# Editing a minibinder against a gammaproteobacterial cytochrome c

The target is cytochrome c from Gammaproteobacteria: MINSSLFAYAETSHRTPSIKKQQALLHLLKQDCGSCHGMLLKGGLGPPLLMKNLEDKPIELIINTILYGRPGTAMPPWQGLLSTQDATWLAQQLKTGVIE

The starting design is an 88-residue minibinder: PLSEEERRLFRESIAEMRKTREGRAILLIIGHLIEYIRAEGNYSPEEKERVVGLGERNVLRYFKKRVSEEDAKRIARIFAKYMREALA

Co-folded model of the target and the binder:
């Protein structure tokens, strides 16, 4: 039997998307998110998504907004296309400004 | 507008998409965007076309895994035509 420590390690190793998935997520960010938030994330149909615009928002709020959308706004839910791992990675990239 | 043949393929494509979580998610995204944009009414033609492109790319991505690339492109273009008509 594989012990609980080994399972926990394997789960931790899957928290970050693969490099190939990261490239796909960055493409999705530019093409799909950029369609509403601006191709440079400076705003458009949706609000800007630069680090300065997100710095006061808890990362959990950003993750949940990606997954479940925002009722009463144009932001649709993405959970059927993006896993929680994917949304978490995207939220981290946006909040740290590393993609700017 | 969609032809009779295009409407038939559109309905069949939706029925196929409803069979999977991925397909239902794409349909939900497209429906949400159309509903909200029509209700607000303050979007430029350029903004509407970007939303059409979003829908078209996701439908294309979905069907490229399931049918020929030629058929996937035809289906995606039909969804784009539907979205343009809905957002007109």

The site has two main parts. A largely nonpolar target loop, running from Gly72 to Leu81, meets helix 2 of the binder, including Ala25, Ile29, His32 and Tyr36. A polar helical patch of the target, made of Gln31, Asp32 and Ser35, faces Arg50, Leu54, Arg57 and Arg61 on binder helix 3. In addition, target Leu45 lies against binder Tyr43 and Glu47.

Nothing here is measured: the structures are predicted, and each effect on binding is a computed judgment of the modelled interface. Every step edits the incumbent, meaning the best design so far, and is compared with it.

## Step 1: H32K + L54F

H32K + L54F is a predicted loss. In the incumbent, binder His32 hydrogen-bonds to the backbone of target Thr73 and rests against Ala74, Met75 and Pro76, while binder Leu54 sits against target Asp32 and Ser35. The variant cannot be placed reliably on the target. A flexible lysine may hold the loop poorly, or phenylalanine may crowd the polar patch.

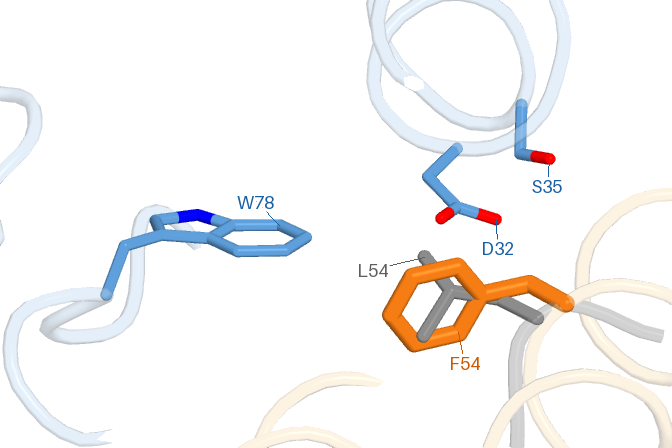
L54F beside target Asp32, Ser35 and Trp78, with the old side chain in gray, the new one in orange and target residues in blue. Only one of the repeated predictions is pictured each time, with dashes for its possible hydrogen bonds; the text follows the consensus of the predictions, so the two can differ.

## Step 2: H32R + N58H

H32R + N58H leaves predicted affinity about level, so the starting design stays. Binder Arg32 keeps the contact with target Pro76 and hydrogen-bonds to the backbone of Met75 instead of Thr73. On helix 3, His58 hydrogen-bonds to target Asp32, which Asn58 only grazes. Both edits may be neutral, or one may offset the other.

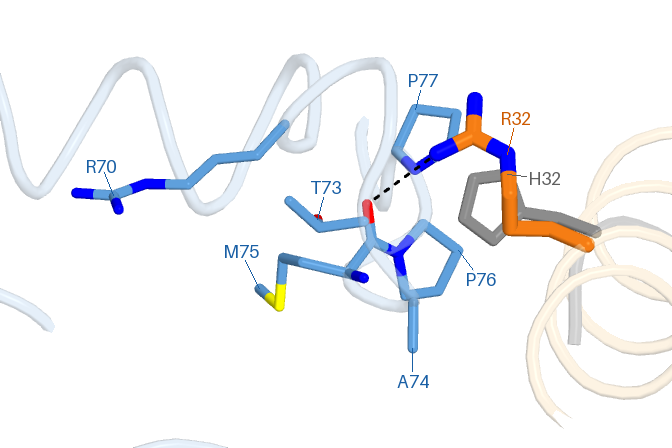
H32R with target Arg70 and the loop from Thr73 to Pro77.

## Step 3: I26M + L54V

I26M + L54V is expected to reduce affinity. Binder Ile26 normally touches target Leu81, and binder Leu54 reaches the polar patch. Valine may be too short for that reach, and methionine is floppier than isoleucine, but without a dependable model of the complex neither explanation can be checked.

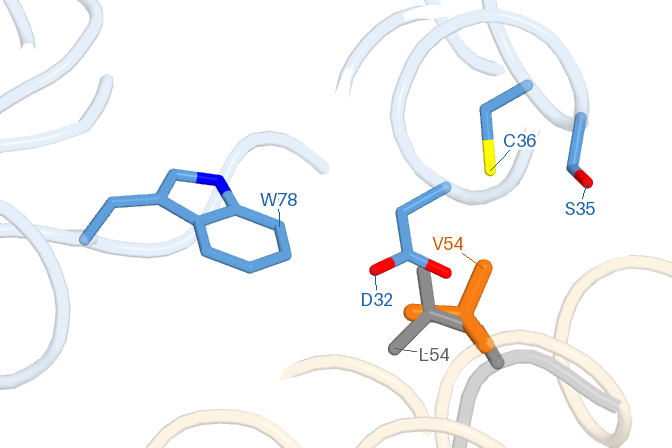
L54V near target Asp32, Ser35, Cys36 and Trp78.

## Step 4: R21L + H32S

The pair R21L + H32S gives a predicted loss, and its binding geometry is uncertain. Arg21, on binder helix 2, only skims target Gln79 and Gly80, so His32 has more to give up. Serine can form hydrogen bonds, but is probably too small to reach the target backbone and cover Pro76.

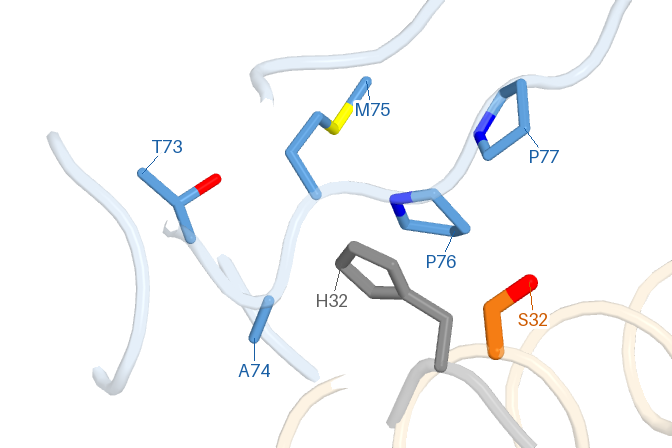
H32S facing target residues Thr73 through Pro77.

## Step 5: E22V + H32M + R50Q

Affinity is expected to fall with E22V + H32M + R50Q. In the incumbent, binder Glu22 is marginally in contact with target Gly80 and Leu81, and binder Arg50 leans on target Ser35. Methionine cannot donate the hydrogen bond that His32 makes. That is a plausible cause, though the edits come together and the new contacts are unresolved.

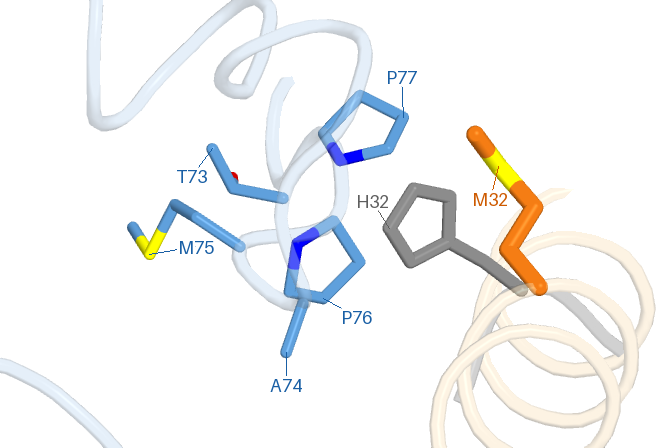
H32M overlaid on the incumbent's pose, beside target Thr73 through Pro77.

## Step 6: H32M + R57T

H32M + R57T comes out as a predicted loss, with no trustworthy bound arrangement. Binder Arg57 forms a salt bridge with target Asp32 and hydrogen-bonds to Ser35 and the Gln31 backbone. Threonine has neither the charge nor the length for that job, so this pair likely weakens polar anchoring on both helices.

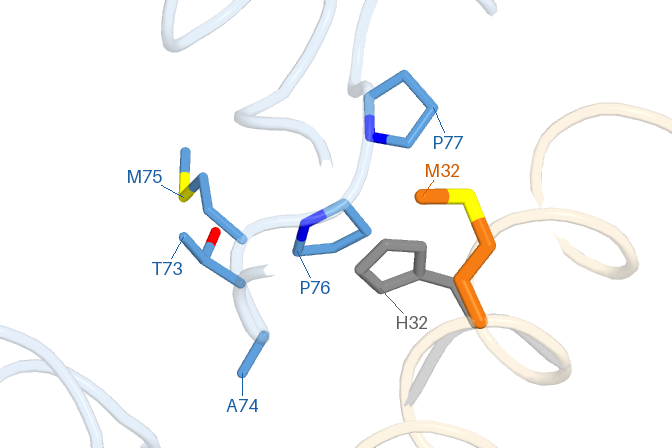
H32M superimposed on the incumbent's pose, with target Thr73, Ala74, Met75, Pro76 and Pro77.

## Step 7: E22Q + Y36H + R57I

Together, E22Q + Y36H + R57I are expected to reduce affinity. Binder Tyr36 lies along target Gly72, Thr73 and Ala74, but where histidine would sit is unclear because the variant has no settled placement. Isoleucine cannot reproduce the polar bonds of Arg57, so the result need not mean that position 36 requires tyrosine.

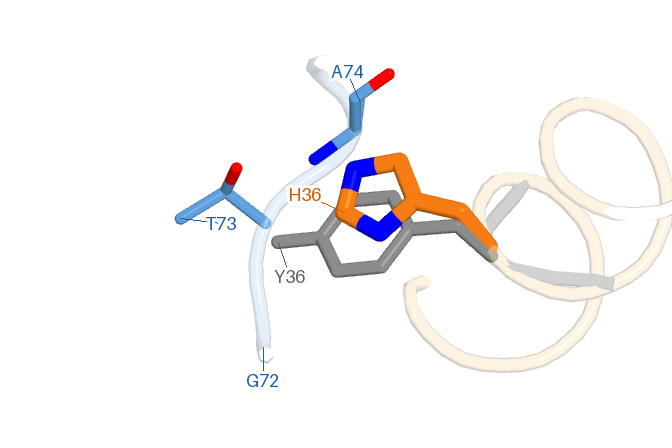
Y36H laid onto the incumbent's pose, next to target Gly72, Thr73 and Ala74.

## Step 8: E47D + N58L

E47D + N58L brings a large predicted gain and becomes the incumbent. Binder Asp47 touches target Leu45, as Glu47 does. Leu58 keeps the faint contacts of Asn58 with target Asp32 and Leu81 and now also brushes Trp78, an aromatic neighbor that may suit leucine better than an amide.

Elsewhere, binder His32 gains a hydrogen bond to the target Met75 backbone, while binder Ile29, Leu54 and Arg57 lose packing against target Leu81, Ser35 and Gln31, respectively. These shifts do not explain the size of the gain, and neither edit can be credited alone.

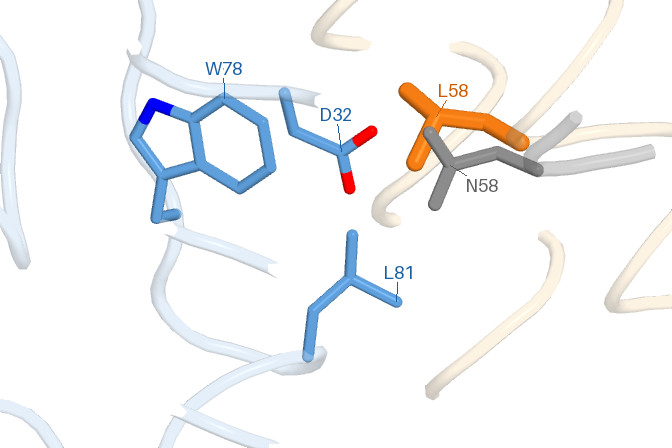
N58L among target Asp32, Trp78 and Leu81.

## Step 9: R21Q + I29W + L33W

A large predicted loss follows from R21Q + I29W + L33W. On the incumbent's helix 2, Arg21 meets target Gly80, Ile29 fits against target Pro76 and Trp78, and Leu33 shares that proline. The variant finds no convincing fit. Tryptophans a helical turn apart probably add more bulk than this already occupied surface can accept.

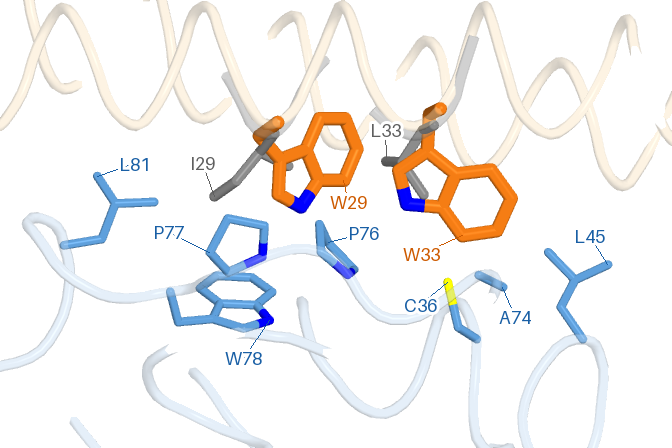
I29W and L33W with target residues including Pro76, Pro77, Trp78 and Leu81.

## Step 10: I26T + Y36G

I26T + Y36G is expected to enhance affinity, and both edits carry forward. Each actually loosens its own contacts: Thr26 only grazes target Leu81, and Gly36 hardly reaches target Gly72 to Ala74. However, binder Ile29, His32 and Ile37 pick up contacts with target Leu81, Pro77 and Leu45, respectively. Trimming side chains may let helix 2 settle more snugly.

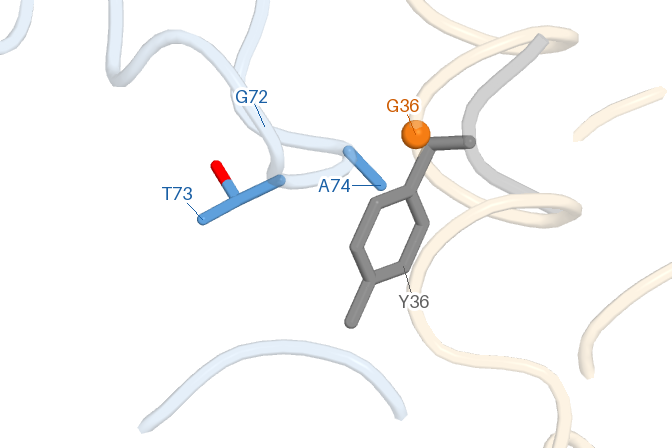
Y36G opposite target Gly72, Thr73 and Ala74.

## Step 11: V51T + L58Y

With V51T + L58Y, predicted affinity drops sharply and the complex is poorly defined. In the current incumbent, Leu58 rests against target Trp78, while Val51, also on helix 3, lightly touches target Cys36 and Leu45. Tyrosine may be too big for the space by Trp78, and threonine puts a hydroxyl in nonpolar surroundings.

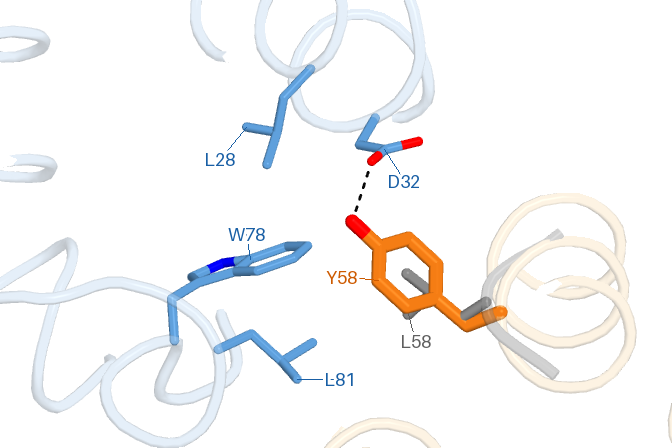
L58Y with target Leu28, Asp32, Trp78 and Leu81.

## Step 12: S3T + G36T + R50N

S3T + G36T + R50N yields a predicted gain and takes over as the incumbent. Binder Thr36 restores contact with target Thr73 and Ala74 using much less bulk than tyrosine. Asn50 has less contact with target Ser35 than Arg50, and binder position 3, in a loop, has no consistent target contact either way.

Binder His32 lets go of target Pro77, and binder Ile37 of target Leu45 and Ala74. Thr36 is a tempting explanation, since glycine also tends to destabilize helices, but its effect is not isolated.

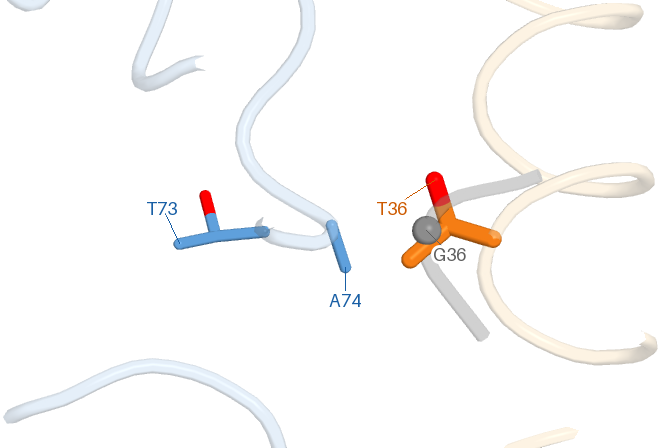
G36T alongside target Thr73 and Ala74.

## Step 13: A25V + R57E + R61S

A25V + R57E + R61S is expected to reduce affinity greatly, and no reliable complex emerges. Binder Arg57 and Arg61 both form salt bridges with target Asp32. The edits remove those positive charges and introduce a negative one, which probably repels the aspartate. Valine may also crowd target Gly80 and Leu81, where binder Ala25 nestles.

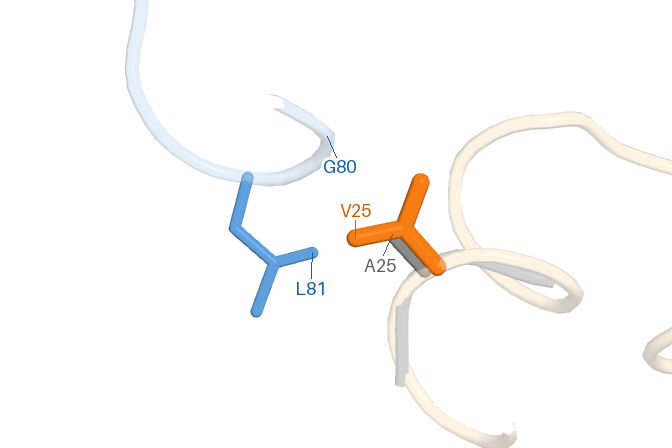
A25V mapped onto the incumbent's pose, by target Gly80 and Leu81.

## Step 14: H32D + L54H

For H32D + L54H, the predicted loss is large and the new contacts cannot be read. Charged aspartate cannot donate a hydrogen bond to a backbone carbonyl, so it likely forfeits the link from binder His32 to target Thr73. At binder position 54, a polar ring may fit against target Asp32 less well than leucine.

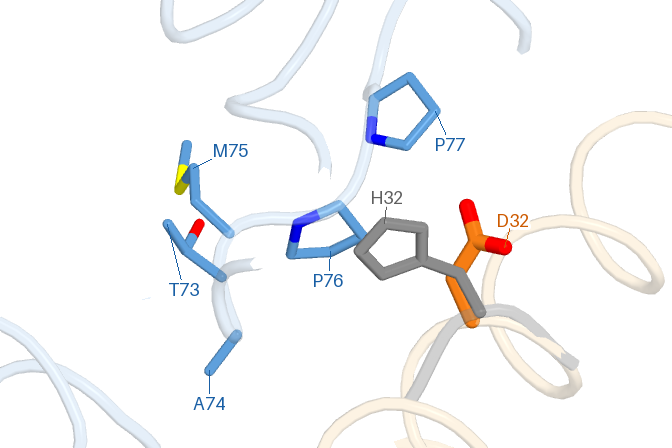
H32D beside the target loop from Thr73 to Pro77.

## Step 15: H32I + V51M

H32I + V51M is a large predicted loss. Binder Ile32 still touches target Ala74 and Pro76 and adds Pro77, but the hydrogen bond to Thr73 is gone. Binder Met51 makes firmer contact with target Leu45, while binder Leu33 comes off target Pro76. The added nonpolar contact apparently fails to replace the backbone bond, although the longer methionine could itself be disruptive.

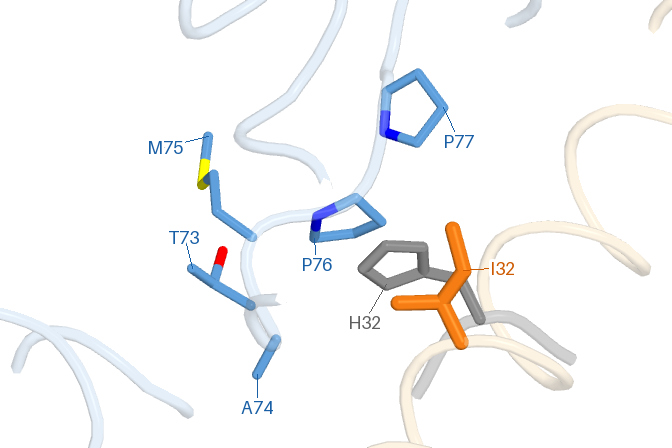
H32I with target Thr73, Ala74, Met75, Pro76 and Pro77.

## Step 16: I29A + L58E

Expected affinity falls steeply with I29A + L58E, and the binder's placement becomes doubtful. Binder Ile29 spans target Pro76, Trp78 and Leu81, and binder Leu58 also meets Trp78. Alanine would probably leave a gap there, while glutamate would bring a negative charge near both the tryptophan and target Asp32.

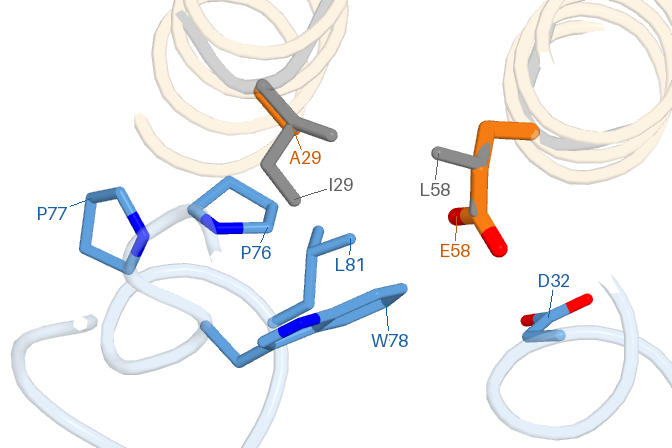
I29A and L58E overlaid on the incumbent's pose, with target Asp32, Pro76, Pro77, Trp78 and Leu81.

## The resulting design

The best design is the incumbent from step 12: PLTEEERRLFRESIAEMRKTREGRATLLIIGHLIETIRAEGNYSPEDKENVVGLGERLVLRYFKKRVSEEDAKRIARIFAKYMREALA

It carries S3T + I26T + Y36T + E47D + R50N + N58L, a large predicted gain over the start, and its interface is modelled with confidence.

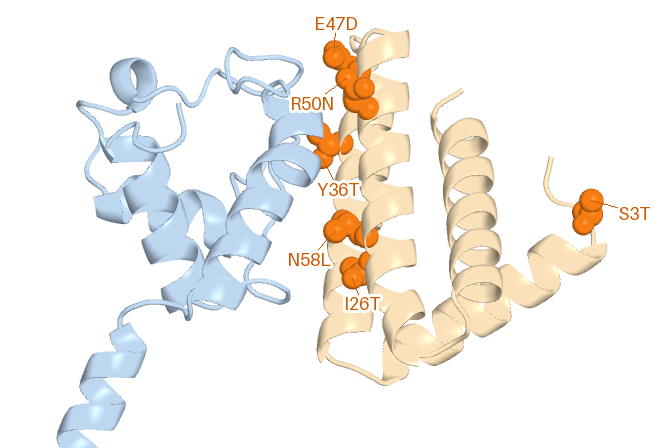
The whole final complex, with the target in pale blue, the binder in pale orange and side chains that differ from the start as orange spheres.

## What this target wants from a binder

Every step combines edits, so preferences at single positions are inferences. Around target Pro76, Trp78 and Leu81, the predictions favor aliphatic side chains of modest size: binder Ala25, Ile29, Leu33 and Leu58, with binder Leu28 covering target Pro77. Variants that put large aromatics here, or that shrink position 29 while making 58 acidic, fare much worse.

Along the target backbone from Thr73 to Met75, they favor a side chain at binder position 32 that both packs and hydrogen-bonds. Histidine does so, and the only replacement seen without a predicted loss is arginine, which also bonds to that backbone. Nearby position 36 does well with a compact threonine.

At the target's Gln31, Asp32 and Ser35, the predictions favor keeping binder Arg57 and Arg61 for charge and reach, with Leu54 beside them. Binder positions 26, 47 and 50 accept smaller polar residues. The changes to avoid, on these predictions, are losing the backbone bond at 32, replacing Leu54, overfilling the nonpolar patch and placing acidic side chains near target Asp32.